Biochemist: The target is a DUF4375 domain-containing protein from Candidatus Uhrbacteria, and the starting design is a 93-residue minibinder.

Target: MALSRFQEVKRKFNELSPKKRDELLHDIYKFSNDTKLFLENRLLDGSHGGEYVEQMKRETIGNVYSLPPEDIDGSVVNGIISKAKKSGVNIWTVMKLEQLAYQGFIEFLNEYGADSETYDSMACRHLENYLKLVKEEITDQQERDQFLSKVKRYLEDHNNMYTDGLDEIFERETGMKIER

Starting design: SKEEELAFIDEQIAELEAQRRVRDAGGDEAAQKAAIDRQIAELERLLAAGGDPKKLAFLILLLKRQKEAVSDPRQVDDWLRNLRRRKARVEAA

In silico complex, binder last:
């Protein structure tokens, strides 16, 4: 059986003693600010980017499911992402913000419709941004394919009349097919 | 609350079913769109006069959605299906 380079790394990691694992973790933590923030976000419950993620949730899915529902403001959404980037949040936080954005616009359209040109354009833009981040920042192919498969399932589960642009972007960016 | 969300969903289903019945009875598409435009204009006047901006903005959104549905009957069916799926999720929660 041919193993990916990640699977070989994983096997070697699992062979390490507890002391050696701790030493390796500390080395990774100190390797760069990005690896430090990634580990902190993953293990310490998103301490550096969490306020942006919670704000984005309020401005997207919070608005979709409030009573009455409220519009999603595309400029507010873009402002959250821009401010987060300028504040030095890690790439996982940026990816989460883009995911919340594209899903928020899709779910609003799915539930209520809208001025479809604006919401459709925003959903497409943020989906494209998210897919580019997945492709650029997740180097392990097996892990990347898992992220892309989740997007595929999400799009297939959210059918509405505005899906043609979303499907075209996904298929163009990934080479995978949407099966409705 | 759960009860409030279910009531909201049921209202939307009833409105879309009524719109579908008017369409299915052979209603004049141009007259339907013109009536919706007059309703939007009235709500816009209420908004300018200091009406509740969140409620009025949402009602205007729904009318624009209904106007789009006049020319594409598949949209009404899709929205009804989505609302019924949402209702089932809320009931199961």
């Amino acid at each position: 059986m041919a193993l990916s380079r990640f699977q070989e790394v994983k096997r070697k990691f699992n062979e390490l003693s507890p002391k050696k694992r701790d030493e390796l973790l500390h080395d990774i933590y100190k390797f760069s600010n990005d690896t430090k923030l990634f580990l902190e976000n993953r293990l310490l419950d998103g301490s550096h980017g969490g306020e942006y993620v919670e704000q984005m949730k309020r401005e997207t899915i919070g608005n979709v499911y409030s009573l009455p529902p409220e519009d999603i403001d595309g400029s507010v959404v873009n402002g959250i992402i821009s401010k987060a980037k300028k504040s030095g949040v890690n790439i996982w936080t940026v990816m989460k913000l883009e995911q919340l954005a594209y899903q928020g616009f899709i779910e609003f359209l799915n539930e209520y419709g809208a001025d479809s040109e604006t919401y459709d354009s925003m959903a497409c833009r943020h989906l494209e941004n998210y897919l580019k981040l997945v492709k650029e920042e997740i180097t392990d192919q097996q892990e990347r394919d898992q992220f892309l498969s989740k997007v595929k399932r999400y799009l297939e589960d959210h059918n509405n009349m505005y899906t043609d642009g979303l499907d075209e972007i996904f298929e163009r960016e990934t080479g995978m097919k949407i099966e409705r | 609350s759960k009860e409030e969300e279910l009531a909201f969903i049921d209202e939307q289903i009833a409105e879309l079913e009524a719109q579908r019945r008017v369409r299915d009875a052979g209603g004049d598409e141009a007259a339907q769109k013109a009536a919706i435009d007059r309703q939007i204009a009235e709500l816009e006047r209420l908004l300018a006069a200091g009406g509740d901006p969140k409620k009025l903005a949402f009602l205007i959104l729904l009318l624009k959605r209904q106007k789009e549905a006049v020319s594409d009957p598949r949209q009404v069916d899709d929205w009804l299906r989505n609302l019924r799926r949402r209702k089932a999720r809320v009931e199961a929660a």

How does the binder sit?

Structural biologist: Every structure and binding effect here comes from computation rather than experiment. Binder Phe8, in helix 1, and Phe58, in helix 3, cover the target's Leu67–Pro69 loop, while binder Lys54 forms a salt bridge with target Glu70. Binder Phe8, Leu61 and Arg65 meet target Tyr112. From helix 4, Arg86 lies against target Tyr65, pairs with Glu111 and hydrogen-bonds to Tyr112.

Biochemist: Could E68Q+R81L+R86Y+R89Q cost the binder some of its grip?

Structural biologist: Yes, the predicted grip loosens, so the starting design stays. Binder Glu68, Arg81 and Arg89 only graze the target, whereas Arg86 makes a salt bridge that tyrosine cannot. That makes R86Y a suspect, but the mutations come together, and the variant cannot be placed reliably.

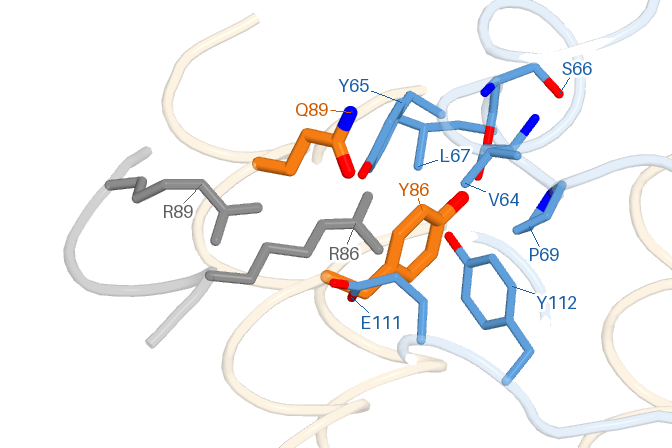
R86Y and R89Q on the earlier design's pose near target Tyr65, Glu111 and Tyr112, with old side chains gray, new ones orange and target residues blue. Dashes in these pictures mark polar contacts in a single prediction; the discussion ignores those that don't recur across predictions.

Biochemist: Is the E68H variant a weaker or stronger partner?

Structural biologist: Apparently neither, by prediction, and it isn't kept. Glu68, in binder helix 3, skims target Ala114, Ser116 and Tyr162, and histidine finds no lasting contact. Contacts elsewhere are both gained and lost. This glutamate seems to contribute little.

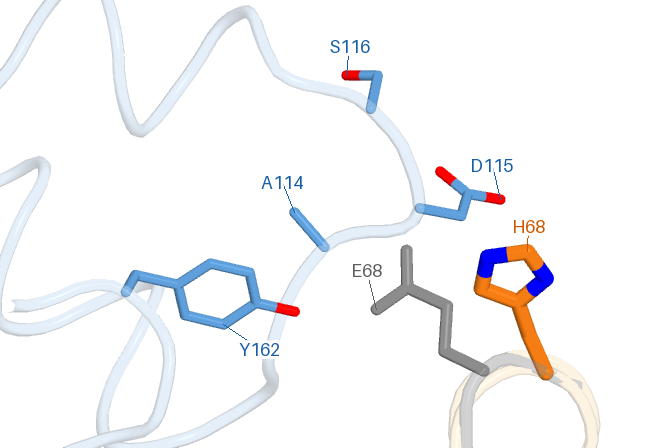
E68H beside target Ala114, Asp115, Ser116 and Tyr162.

Biochemist: Does W79F outperform the best design so far?

Structural biologist: Yes, it is predicted to bind better, and it carries forward. In binder helix 4, Trp79 rests on target Gly113, while phenylalanine reaches both Gly113 and Tyr112. Glycine leaves the backbone exposed, and the smaller ring may settle against it more neatly.

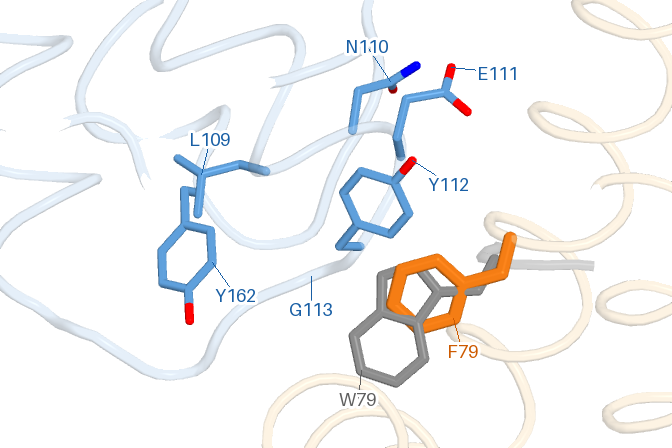
W79F with target Leu109 through Gly113 and Tyr162.

Biochemist: What's the verdict on F58M+K64R+E68Q+Q75E?

Structural biologist: Unfavourable, with far weaker predicted binding and no trustworthy placement. Beforehand, binder Phe58 covers target Pro68 and Pro69, Lys64 pairs with target Asp115, Gln75 touches target Met161, and Glu68 is marginal. Losing an aromatic ring against prolines could hurt, as could adding an acid near an acidic surface, but no single mutation can be blamed.

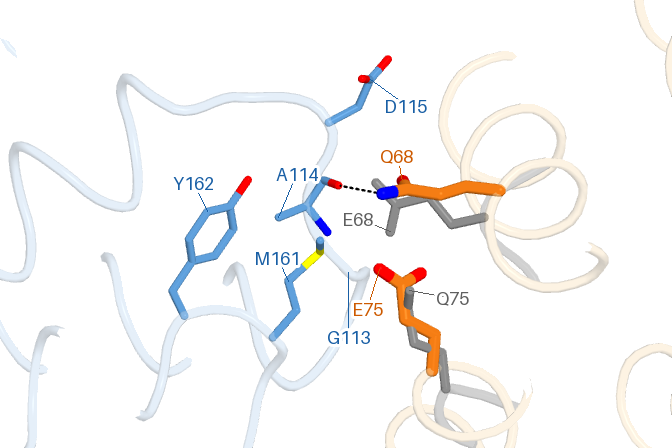
E68Q and Q75E near target Asp115, Met161 and Tyr162.

Biochemist: Could R81E loosen the binder's hold?

Structural biologist: Yes, the modelled hold loosens. Arg81, in binder helix 4, only brushes target Asn159, and glutamate makes no stable contact, so contacts explain little. The reversed charge may be unwelcome near target Asp157 and Asp164.

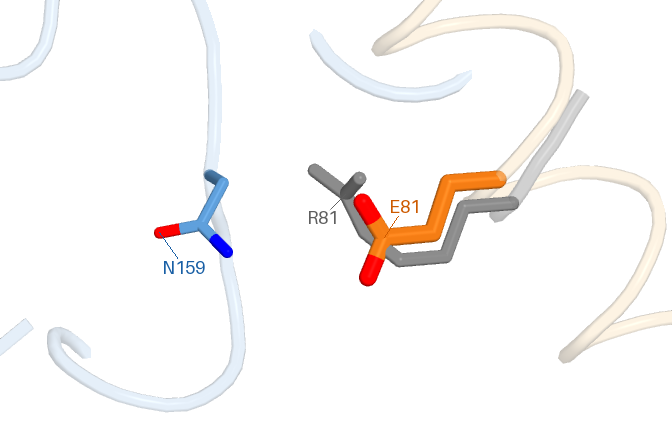
R81E beside target Asn159.

Biochemist: Does K54Y make a weaker or stronger partner?

Structural biologist: Much weaker, the prediction suggests. Lys54, in binder helix 3, lies against target Glu70 and pairs with its charge. Tyrosine replaces a flexible, positive side chain with a bulky, neutral one. Either change might matter, but there is no dependable bound structure to inspect.

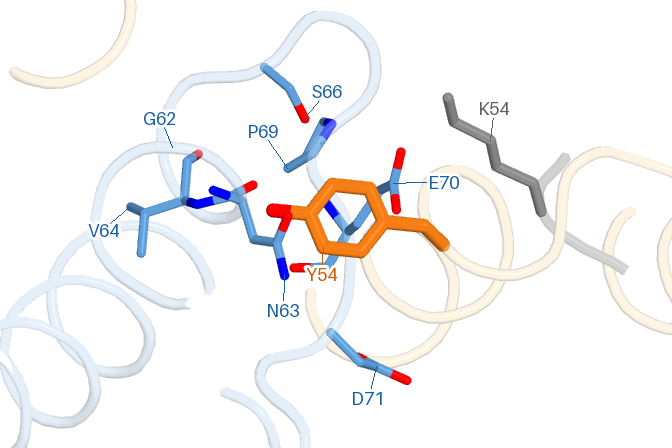
K54Y on the earlier design's pose, near target Pro69, Glu70 and Asp71.

Biochemist: Does F8M bind better than the best design so far?

Structural biologist: No, it is predicted to underperform badly. Binder Phe8 contacts target Leu67, Pro69 and Tyr112, spanning two separate stretches of the chain, and the methionine variant has no convincing placement. Since methionine is also hydrophobic, the ring's broad, rigid shape probably matters.

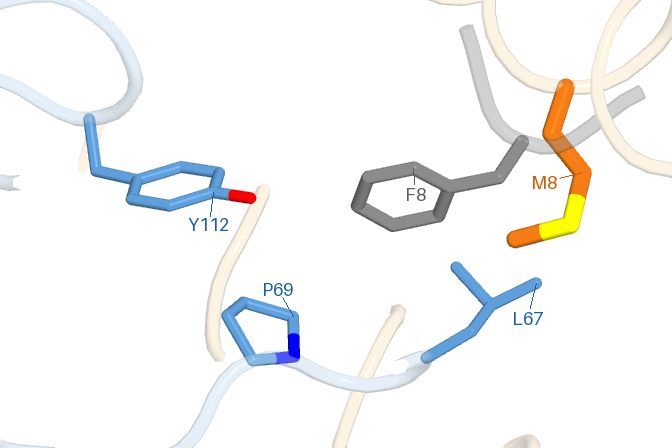
F8M with target Leu67, Pro69 and Tyr112.

Biochemist: What's the verdict on E15L?

Structural biologist: Unfavourable, with weaker computed binding. Neither residue at this position in binder helix 1 keeps contact with the target. Elsewhere, binder Lys54 loses target Glu70 and Leu61 loses target Phe108, while binder Leu62 gains target Tyr112 and Arg65 pairs with target Asp71. The effect looks indirect, and its cause is unclear.

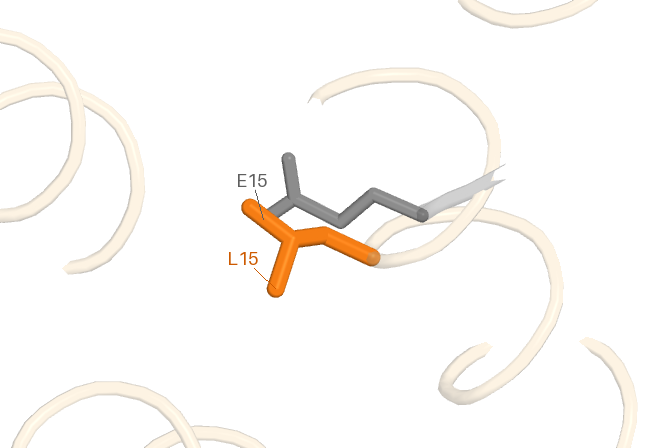
E15L, with no target residue close enough to be drawn.

Biochemist: Could L62M cost the binder some grip?

Structural biologist: No, the predicted grip tightens, and L62M joins W79F in the best design so far. Leu62, in binder helix 3, has no consistent contact, whereas methionine nestles against target Tyr112. Its longer, unbranched chain probably supplies the reach, and sulfur often sits well against aromatic rings.

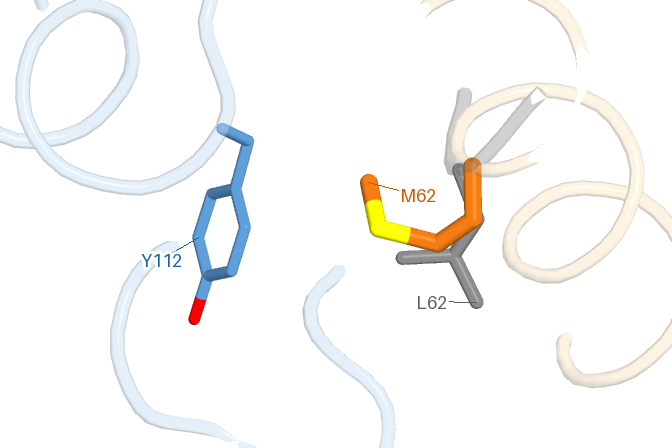
L62M beside target Tyr112.

Biochemist: Is Q12M+E15L+A25S+A69D a weaker or stronger partner?

Structural biologist: Stronger, according to the prediction, and all four carry forward. None of the original residues holds a target contact. Now Met12, in binder helix 1, meets target Tyr112, and Asp69, in helix 3, lies against target Met161 and Tyr162, hydrogen-bonding to the latter. Binder Leu15 and Ser25 remain unengaged.

Elsewhere, binder Glu5 gains target Leu67, Arg65 pairs with target Asp71, Phe8 loses target Tyr112, and Lys54 trades target Glu70 for Pro68. Met12 and Asp69 are plausible contributors, but this variant isolates neither. E15L, unfavourable alone, may simply be a passenger.

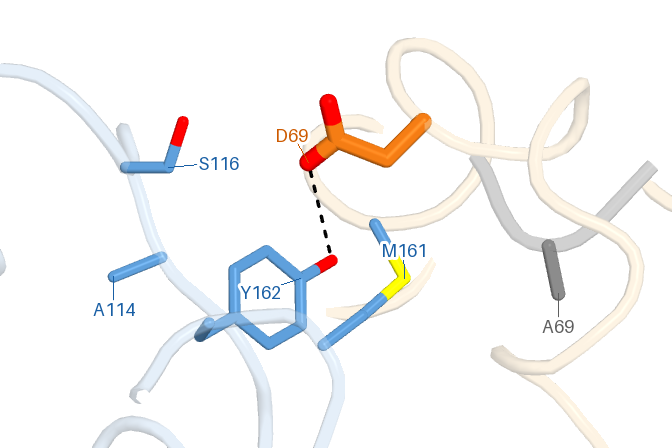
A69D near target Met161 and Tyr162, with the old binder laid onto the new pose.

Biochemist: Does R86P outperform the best design so far?

Structural biologist: No, its expected binding is far weaker, with no reliable bound arrangement. Proline cannot reproduce binder Arg86's packing against target Tyr65, salt bridge to Glu111 and hydrogen bond to Tyr112. It may also distort helix 4, since it lacks a backbone amide hydrogen.

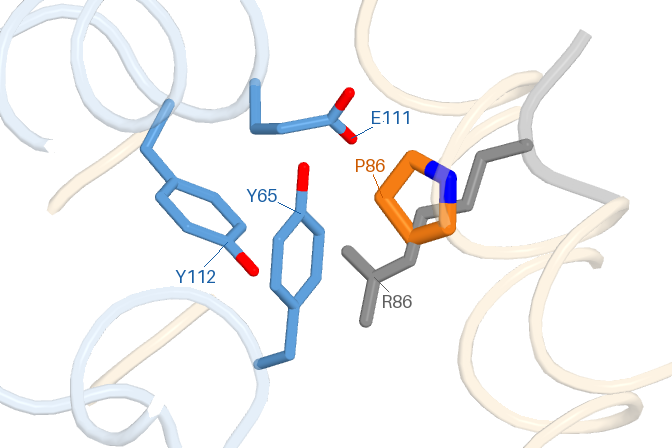
R86P on the earlier design's pose, with target Tyr65, Glu111 and Tyr112.

Biochemist: What's the verdict on N82H?

Structural biologist: Strongly unfavourable for predicted binding. Asn82, in binder helix 4, hydrogen-bonds to the backbone of target Asn110. Histidine can form hydrogen bonds too, but its larger ring may not fit the geometry that the backbone demands. That remains an inference, because the variant's placement is uncertain.

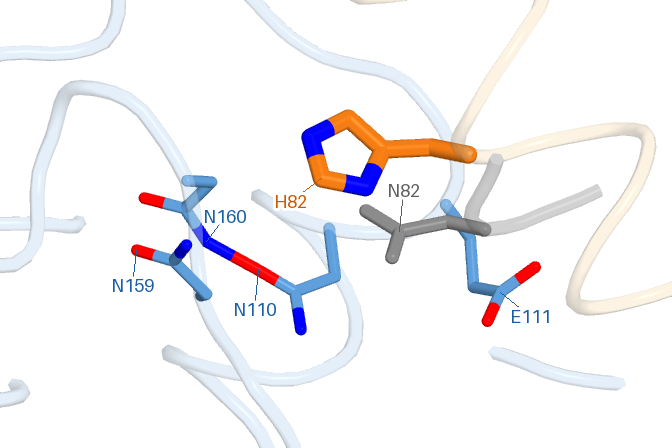
N82H near target Asn110, Glu111, Asn159 and Asn160.

Biochemist: Could D69L weaken the grip?

Structural biologist: Yes, the computed grip loosens. Binder Asp69 contacts target Met161 and hydrogen-bonds to Tyr162, whereas leucine only grazes Tyr162. Binder Met62 and Gln66 also lose target Tyr112, and Arg74 loses target Met161, although Arg65 gains target Phe108. This supports a role for Asp69 itself, probably through a side-chain hydrogen bond that neither leucine nor the original alanine can make.

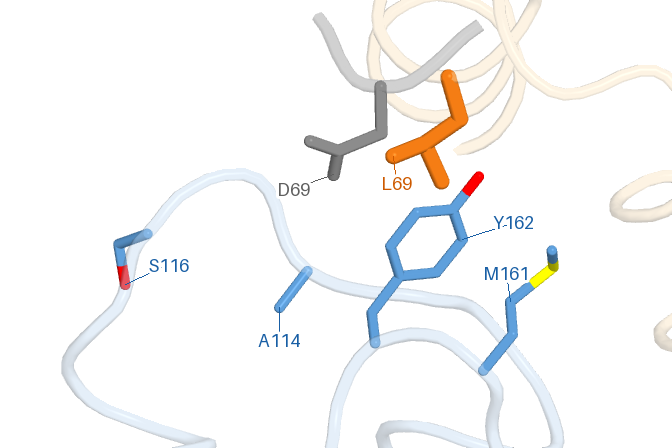
D69L with target Ala114, Ser116, Met161 and Tyr162.

Biochemist: Does R86Y alone make a weaker or stronger partner?

Structural biologist: Far weaker, by prediction, and no credible complex emerges. Tyrosine offers a ring and a hydroxyl, but cannot replace binder Arg86's salt bridge with target Glu111. Since tyrosine suits a helix better than proline does, their shared problem is probably the loss of arginine's charge and reach.

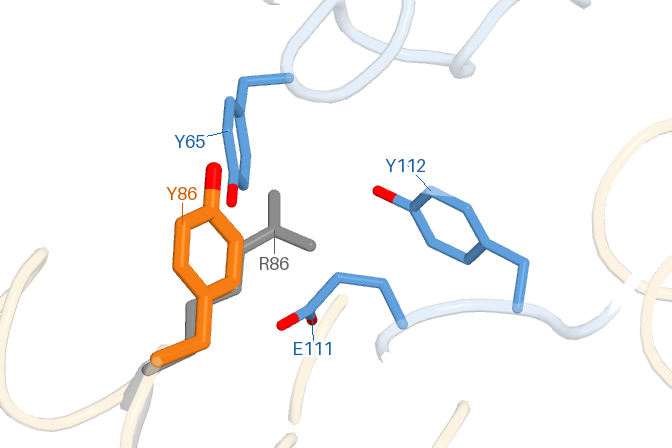
R86Y on the earlier design's pose, beside target Tyr65, Glu111 and Tyr112.

Biochemist: Does K54I outperform the best design so far?

Structural biologist: No, its modelled binding falls far short, and its position on the target is unresolved. In the best design so far, binder Lys54 touches target Pro68 without the Glu70 salt bridge, so losing that bridge cannot explain both isoleucine and tyrosine. Lysine's flexibility or overall charge may matter, but the contacts don't settle it.

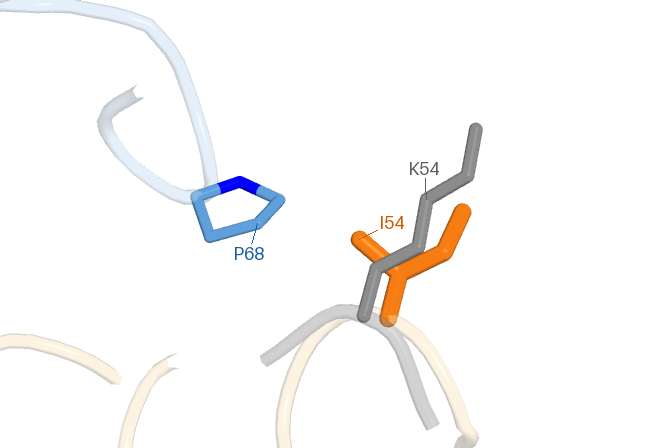
K54I beside target Pro68.

Biochemist: Which design is best overall?

Structural biologist: The one carrying Q12M+E15L+A25S+L62M+A69D+W79F. Its predicted binding is far better than the starting design's, and its interface is modelled with confidence.

Final design: SKEEELAFIDEMIALLEAQRRVRDSGGDEAAQKAAIDRQIAELERLLAAGGDPKKLAFLILMLKRQKEDVSDPRQVDDFLRNLRRRKARVEAA

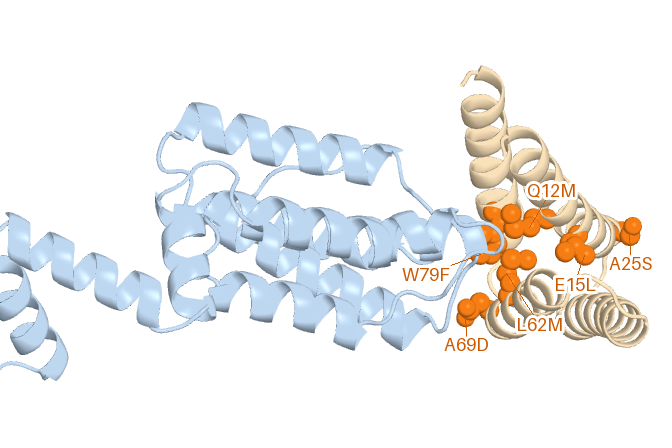
The whole final complex, with the target pale blue, the binder pale orange and side chains that differ from the start as orange spheres.

Biochemist: What does this target want from a binder?

Structural biologist: The predictions favor aromatic cover for the target's Leu67–Pro69 loop, from binder Phe8 and probably Phe58, with lysine kept at position 54. Around target Tyr112, they favor hydrophobic side chains that fit: methionine at binder position 62, perhaps also at 12, and phenylalanine over tryptophan at 79.

They also favor specific polar partners: binder Arg86 for target Glu111 and Tyr112, Asn82 for the backbone of target Asn110, and Asp69 for target Tyr162. On the binder, they argue against methionine at 8, tyrosine or isoleucine at 54, leucine at 69, glutamate at 81, histidine at 82, and proline or tyrosine at 86.